The target is a DUF2795 domain-containing protein from Eubacteriales.

Target sequence, possibly a single domain of the protein: MMTKPSYPAFFHNIHRALRDVEYPITKEALLELVKDRDVRVDWNVTVPLSTMIEPIPQESFSCAADFYCRYIASLGN

Starting antibody Fv: VH: EVQLLESGPGLVKPSQTLSLTCTVSGGSISSSDGGWSWIRQHPGKGLEWIGYIFLFGQTYYNPSLKSRVAMSVDTSKNQFSLTLSSVTAADTAVYYCARAGRHYQSIDIWGQGTLVTVSS VL: DIQMTQSPSSLSASVGDRVTIACRASQSITKRLNWYQQKPGKAPKLLIYAASTLQSGVPSRFSGSGSGTDFTLTISSVRPEDFATYFCQQTKSIPYTFGQGTKVDIK

All structures and binding effects here are model predictions, and experiments might show something different.

The first variant makes H:F54W, H:T59S and L:K92H in the starting design, our initial template. (H: and L: mark the heavy and light chains, each numbered sequentially; target residues have no prefix.) H:F54 rests on T51 and M52, H:T59 grazes M1, L75 and N77, and L:K92 forms a salt bridge with E59. Predicted binding is about the same, so the template stays. The tryptophan keeps M52, the serine has no steady contact, and the histidine hydrogen-bonds to E59, perhaps compensating for the lost salt bridge.

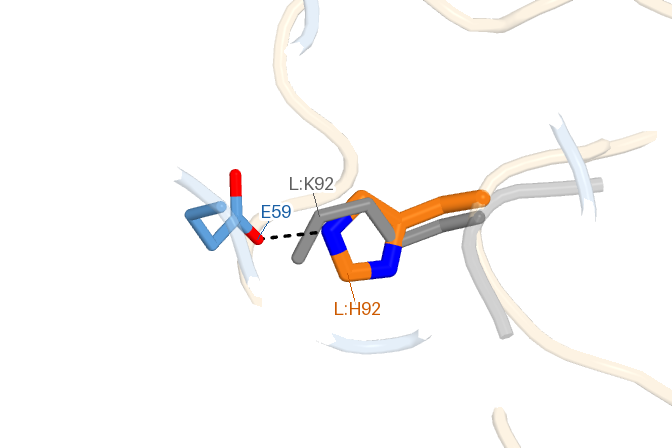
L:K92H beside E59, with the old side chain gray, the new one orange and target residues blue. Each close-up shows one of several predicted models, with close polar atoms joined by dashes; a bond that most other predictions lack is treated as absent in the text.

Next come H:S31T, H:Y104P and L:Y96L. The old contacts are all light: H:S31 with T46, H:Y104 with E54, and L:Y96 with E54 and P55. This variant comes out behind in the prediction. It has no reliable placement on the target, so contacts cannot explain the loss, although proline may distort CDR-H3.

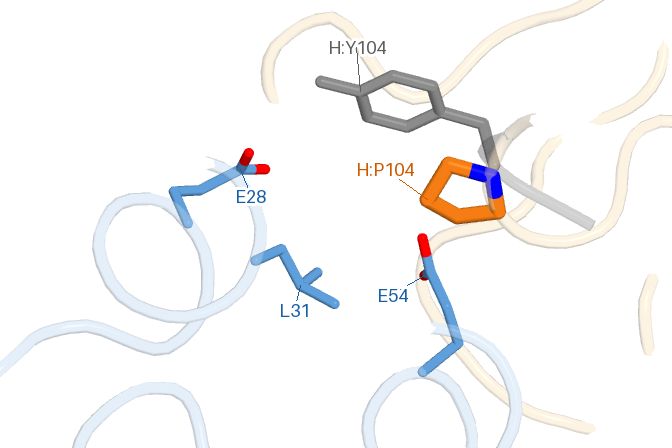
H:Y104P overlaid on the template pose, near E28, L31 and E54.

Another variant combines H:S30N, H:R102Q and H:Y104L. H:R102 forms a salt bridge with D38 and lies against P48, while H:S30 skims N44 through T46 and H:Y104 skims E54. Predicted binding is weaker, and the binding geometry becomes uncertain. Neutral glutamine cannot pair charges with D38, a plausible cost, though the other edits may contribute.

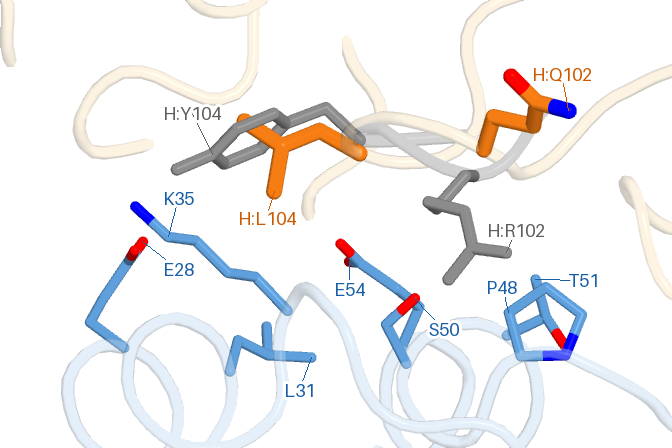
H:R102Q and H:Y104L overlaid on the template pose, near P48, T51 and E54.

Now consider H:D33S, H:G34D and H:Y52K. H:D33 brushes P48, H:G34 brushes P48 and T51, and H:Y52 packs against P55. The prediction is essentially unchanged, and the edits are not kept. The serine lightly meets T46 through P48, the aspartate finds no steady partner, and the lysine grazes T51 and P55. An aromatic ring at H:52 appears dispensable here.

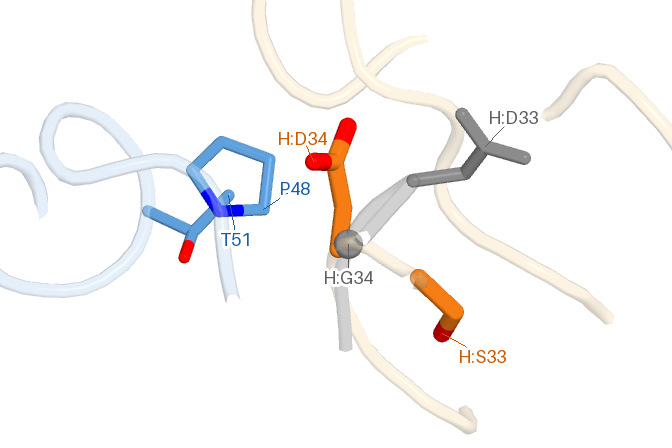
H:D33S and H:G34D beside P48 and T51.

The next edits are H:S32A, H:Y60F and H:A100L. H:S32 sits against T46, H:Y60 packs against P55 and S74 and hydrogen-bonds to the latter, and H:A100 has no steady target contact. The variant comes out far ahead in the prediction and becomes the template.

The antibody shifts. H:F60 lies against P55 and N77, H:A32 grazes V47, and H:L100 still lacks a steady contact. H:D33 now rests on P48 and makes a backbone hydrogen bond to T51, H:L55 trades V45 for M52, and H:F56 leaves V41. Removing hydroxyls may let the loops settle differently, or leucine may support CDR-H3 from within, but no single edit can take the credit.

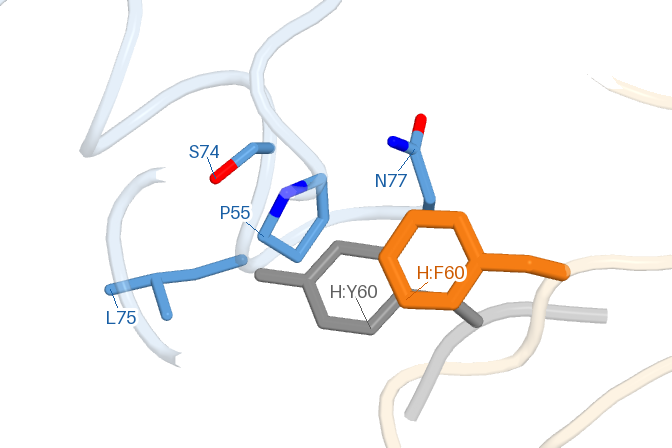
H:Y60F among P55, S74, L75 and N77.

On this template, H:G34E, H:Y52M and H:Q105H replace residues in light contact with T51, P55 and E54, respectively. Predicted binding is much weaker. No dependable complex emerges, leaving the cause open. Glutamate or histidine may crowd the target helix bearing T51 and E54, although the earlier template accommodates aspartate at H:34.

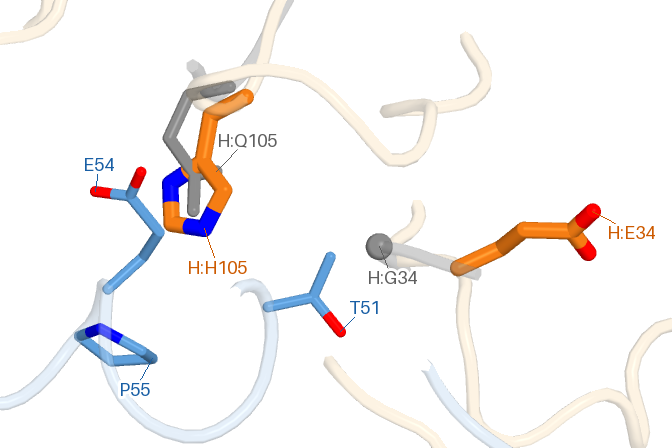
H:Q105H and H:G34E overlaid on the template pose, near T51, E54 and P55.

H:Y52D, H:L55R and H:F56R all fall in CDR-H2. H:Y52 brushes P55, H:L55 nestles against V41, V47 and M52, and H:F56 covers M2 through P5, F10 and L75. The prediction puts this variant far behind, with no settled pose. A likely reason is that charged groups are costly to bury against such a largely hydrophobic surface.

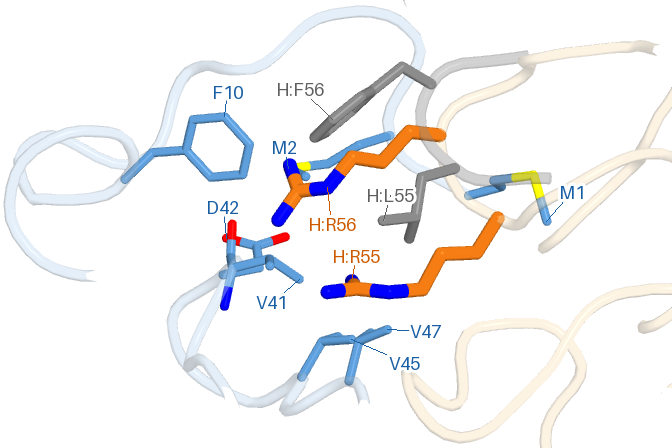
H:F56R and H:L55R overlaid on the template pose, near F10, V41 and V47.

The single edit H:Q58L changes a residue that packs against L75. Predicted binding is much weaker, and the antibody cannot be placed with confidence. Leucine might seem a natural partner for L75, but it lacks glutamine's polar tip and branches closer to the backbone. The site may need hydrogen-bonding capacity or a different shape.

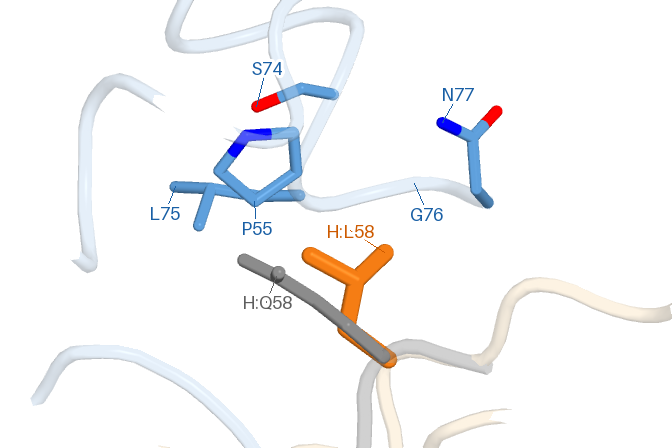
H:Q58L overlaid on the template pose, near P55 and S74 through N77.

Take H:Y52H, H:F56I and H:R102S together. H:Y52 grazes P55, H:F56 covers the target's N-terminal stretch, F10 and L75, and H:R102 engages D38 and P48. This combination comes out far behind in the prediction. There is no trustworthy pose to inspect, but losing the broad H:F56 ring, the D38 salt bridge or both could account for it.

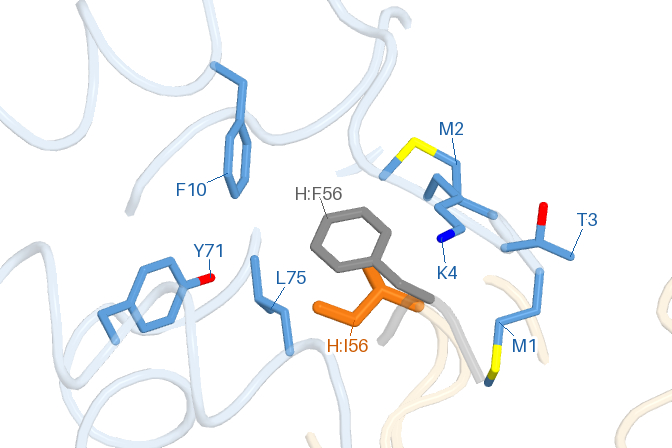
H:F56I overlaid on the template pose, near M1 through K4, F10, Y71 and L75.

In the next variant, H:A32S restores the original serine alongside H:L55F and H:Q58H. Beforehand, H:A32 skims V47, H:L55 contacts V41, V47 and M52, and H:Q58 rests on L75. Predicted binding is stronger, and all three edits enter the template.

The pose shifts again. H:H58 packs against F10, Y71 and L75 and hydrogen-bonds to Y71, H:F55 meets V41, D42 and V45, and H:S32 grazes T46. New hydrogen bonds join H:Y52 to the T51 backbone and the H:T59 backbone to that of G76. H:F56 trades M2 for V41, while H:D33 loses its hold on P48 and T51. Histidine offers both a flat face and polar atoms, which could explain the contrast with leucine at H:58, though its effect is not isolated.

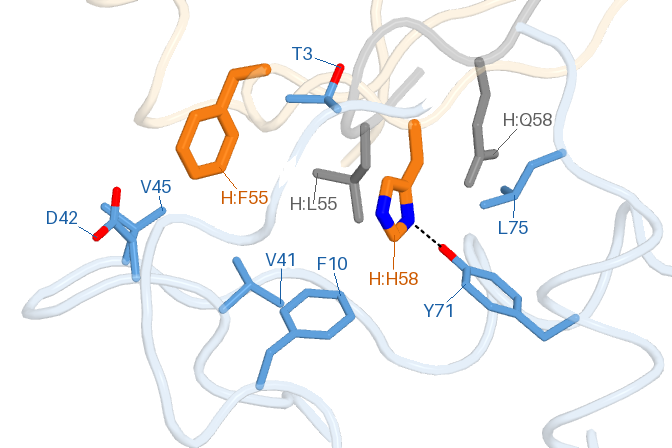
H:Q58H and H:L55F among F10, V41, D42, V45, Y71 and L75.

H:Y61H, H:R102F and H:Q105M come next. H:Y61 lies against G76, H:R102 pairs with D38 while resting on P48, and H:Q105 hydrogen-bonds to E54. The result is much weaker predicted binding, without a well-defined pose. Both CDR-H3 edits put nonpolar side chains beside target acids, probably leaving those charges poorly satisfied.

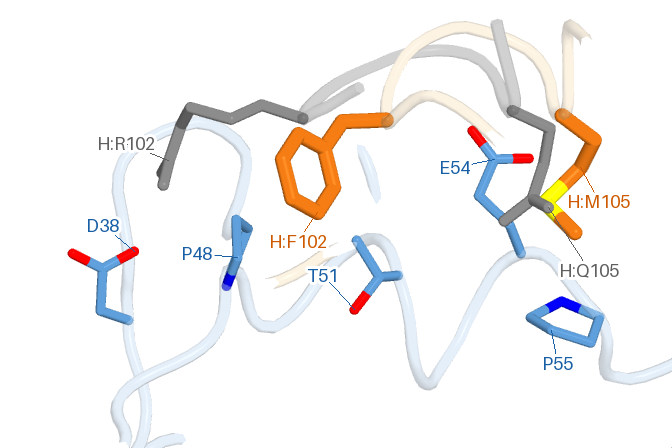
H:R102F and H:Q105M near D38, P48, T51 and E54.

Now take H:S30V, H:F54S and H:H58R. H:S30 brushes V45, H:F54 covers T51 and M52, and H:H58 sits among F10, Y71 and L75. In the prediction, the variant falls far behind. The antibody moves: valine only grazes M1, serine grazes M1 and P55, and arginine lies against S74, hydrogen-bonding to its backbone. H:F55 leaves V41 and D42 for V47 and T51, and H:F56 picks up M52. These neighbors seem to fill the space H:F54 vacates without making up for the lost rings.

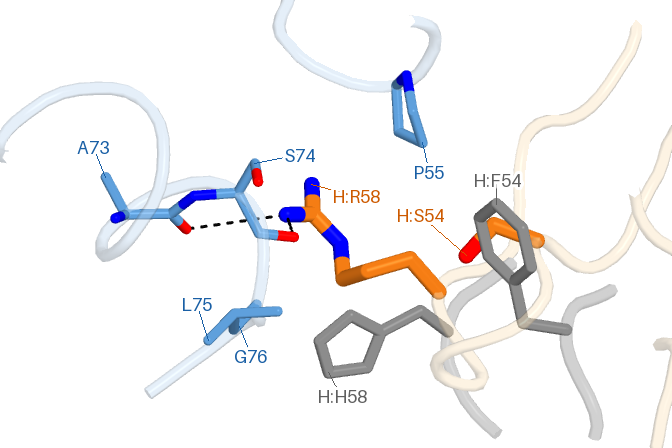
H:H58R and H:F54S near P55, S74 and L75, with the template overlaid on the variant's pose.

H:G57D adds a side chain where glycine lightly touches T3. Predicted binding is weaker. The aspartate does form a salt bridge with K4, but nearby packing rearranges: H:F56 loses F10 and V41, H:F55 trades D42 for F10 and V47, and H:F54 gains V47. Glycine may permit a loop shape that is worth more than the added charge pair.

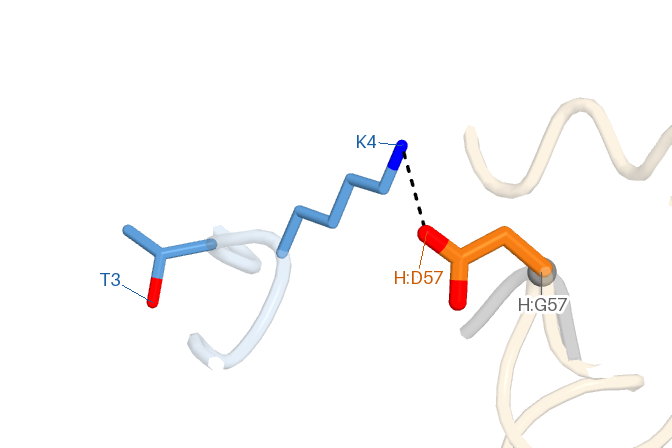
H:G57D beside T3 and K4.

H:Y52L replaces a tyrosine that now packs against P55 and hydrogen-bonds to the T51 backbone. The variant comes out ahead in the prediction and becomes the template. Leucine gives up the hydrogen bond but keeps P55, while H:F56 gains M52 and H:Q105 gains a hydrogen bond to T51. A smaller hydrophobic residue probably lets its neighbors approach the helix. The earlier lysine, methionine, aspartate and histidine at this position all come with other edits, so they cannot be ranked individually.

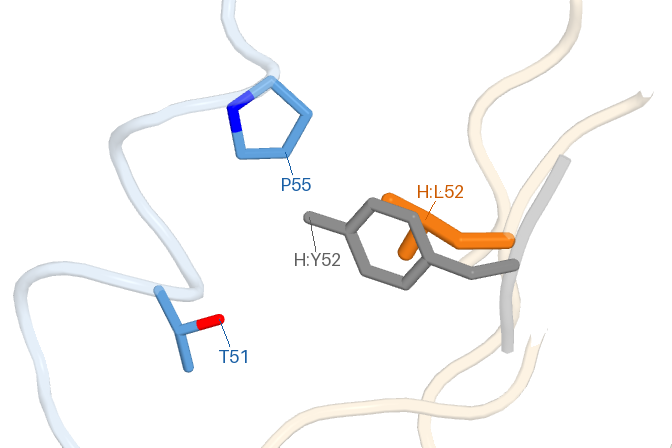
H:Y52L beside T51 and P55.

Consider H:F60T, H:Y61T and L:R32V. H:F60 spans P55, Y71, S74 and L75, H:Y61 rests on G76, and L:R32 forms salt bridges with E28 and E54. Predicted binding is far weaker, and no reliable arrangement emerges. Threonine is probably too small to replace the rings, and valine cannot pair with the acids; either loss could matter.

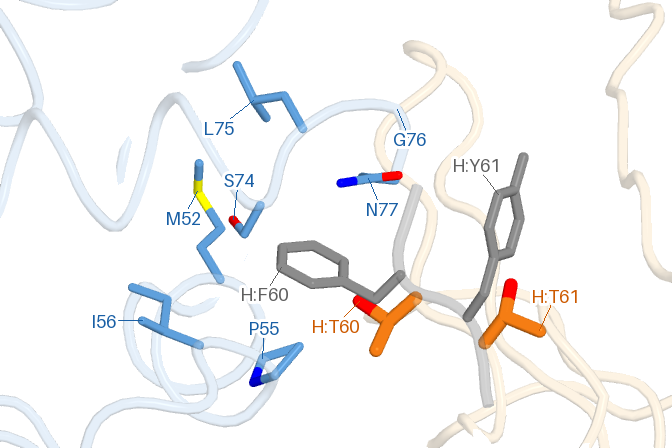
H:F60T and H:Y61T near P55, S74, L75 and G76.

Another variant carries H:S30Y, H:R102N and L:R32D. H:S30 skims V45, H:R102 pairs with D38, and L:R32 pairs with E28 and E54. It comes out far behind in the prediction, with its placement unresolved. Removing both arginines and putting an aspartate near the glutamates plausibly turns attraction into repulsion.

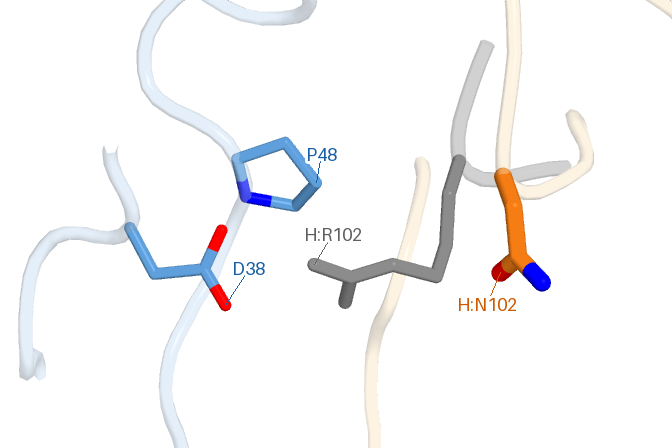
H:R102N overlaid on the template pose, near D38 and P48.

H:F55Y adds a hydroxyl to the ring resting on V41 and V45. Predicted binding holds about level, so the template keeps phenylalanine. Tyrosine retains V45, meets K4 and hydrogen-bonds to D42, but loses V41. The polar gain and the hydrophobic loss may roughly cancel.

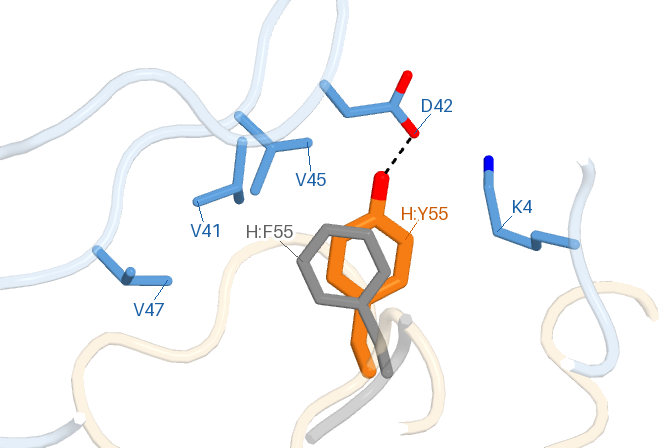
H:F55Y among K4, V41, D42, V45 and V47.

The best design overall carries H:Y52L, H:L55F, H:Q58H, H:Y60F and H:A100L. Its predicted binding is far stronger than that of the starting design, and its interface is modelled with confidence.

Its sequence is: VH: EVQLLESGPGLVKPSQTLSLTCTVSGGSISSSDGGWSWIRQHPGKGLEWIGLIFFFGHTFYNPSLKSRVAMSVDTSKNQFSLTLSSVTAADTAVYYCARLGRHYQSIDIWGQGTLVTVSS VL: DIQMTQSPSSLSASVGDRVTIACRASQSITKRLNWYQQKPGKAPKLLIYAASTLQSGVPSRFSGSGSGTDFTLTISSVRPEDFATYFCQQTKSIPYTFGQGTKVDIK

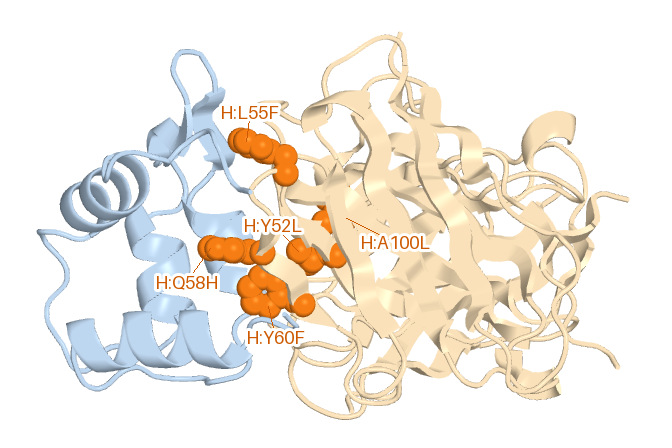
The whole final complex, with the target pale blue, the binder pale orange and side chains that differ from the start as orange spheres.

Against this target, the predictions favor a largely hydrophobic, aromatic CDR-H2. That means leucine at H:52 against P55, with rings at H:54 against T51 and M52, H:55 against V41 and V45, H:56 against F10 and M52, and H:60 across P55, Y71, S74 and L75. At H:58 they favor histidine, which both packs and hydrogen-bonds to Y71. Glycine is preferred to aspartate at H:57, and this stretch, with H:T59 and H:Y61, holds the target's terminal G76 and N77.

Around that core, the predictions favor complementary partners for the target's acids: H:R102 for D38, L:R32 for E28 and E54, H:Q105 for E54, and lysine or histidine at L:92 for E59. These preferences rest on combined edits, so their individual weights are uncertain. The changes to avoid, by the same predictions, are shrinking the core rings, putting charges at H:55 and H:56, placing leucine at H:58, and removing the arginines that face acids. A new salt bridge or hydrogen bond may bring no predicted gain when it costs existing packing.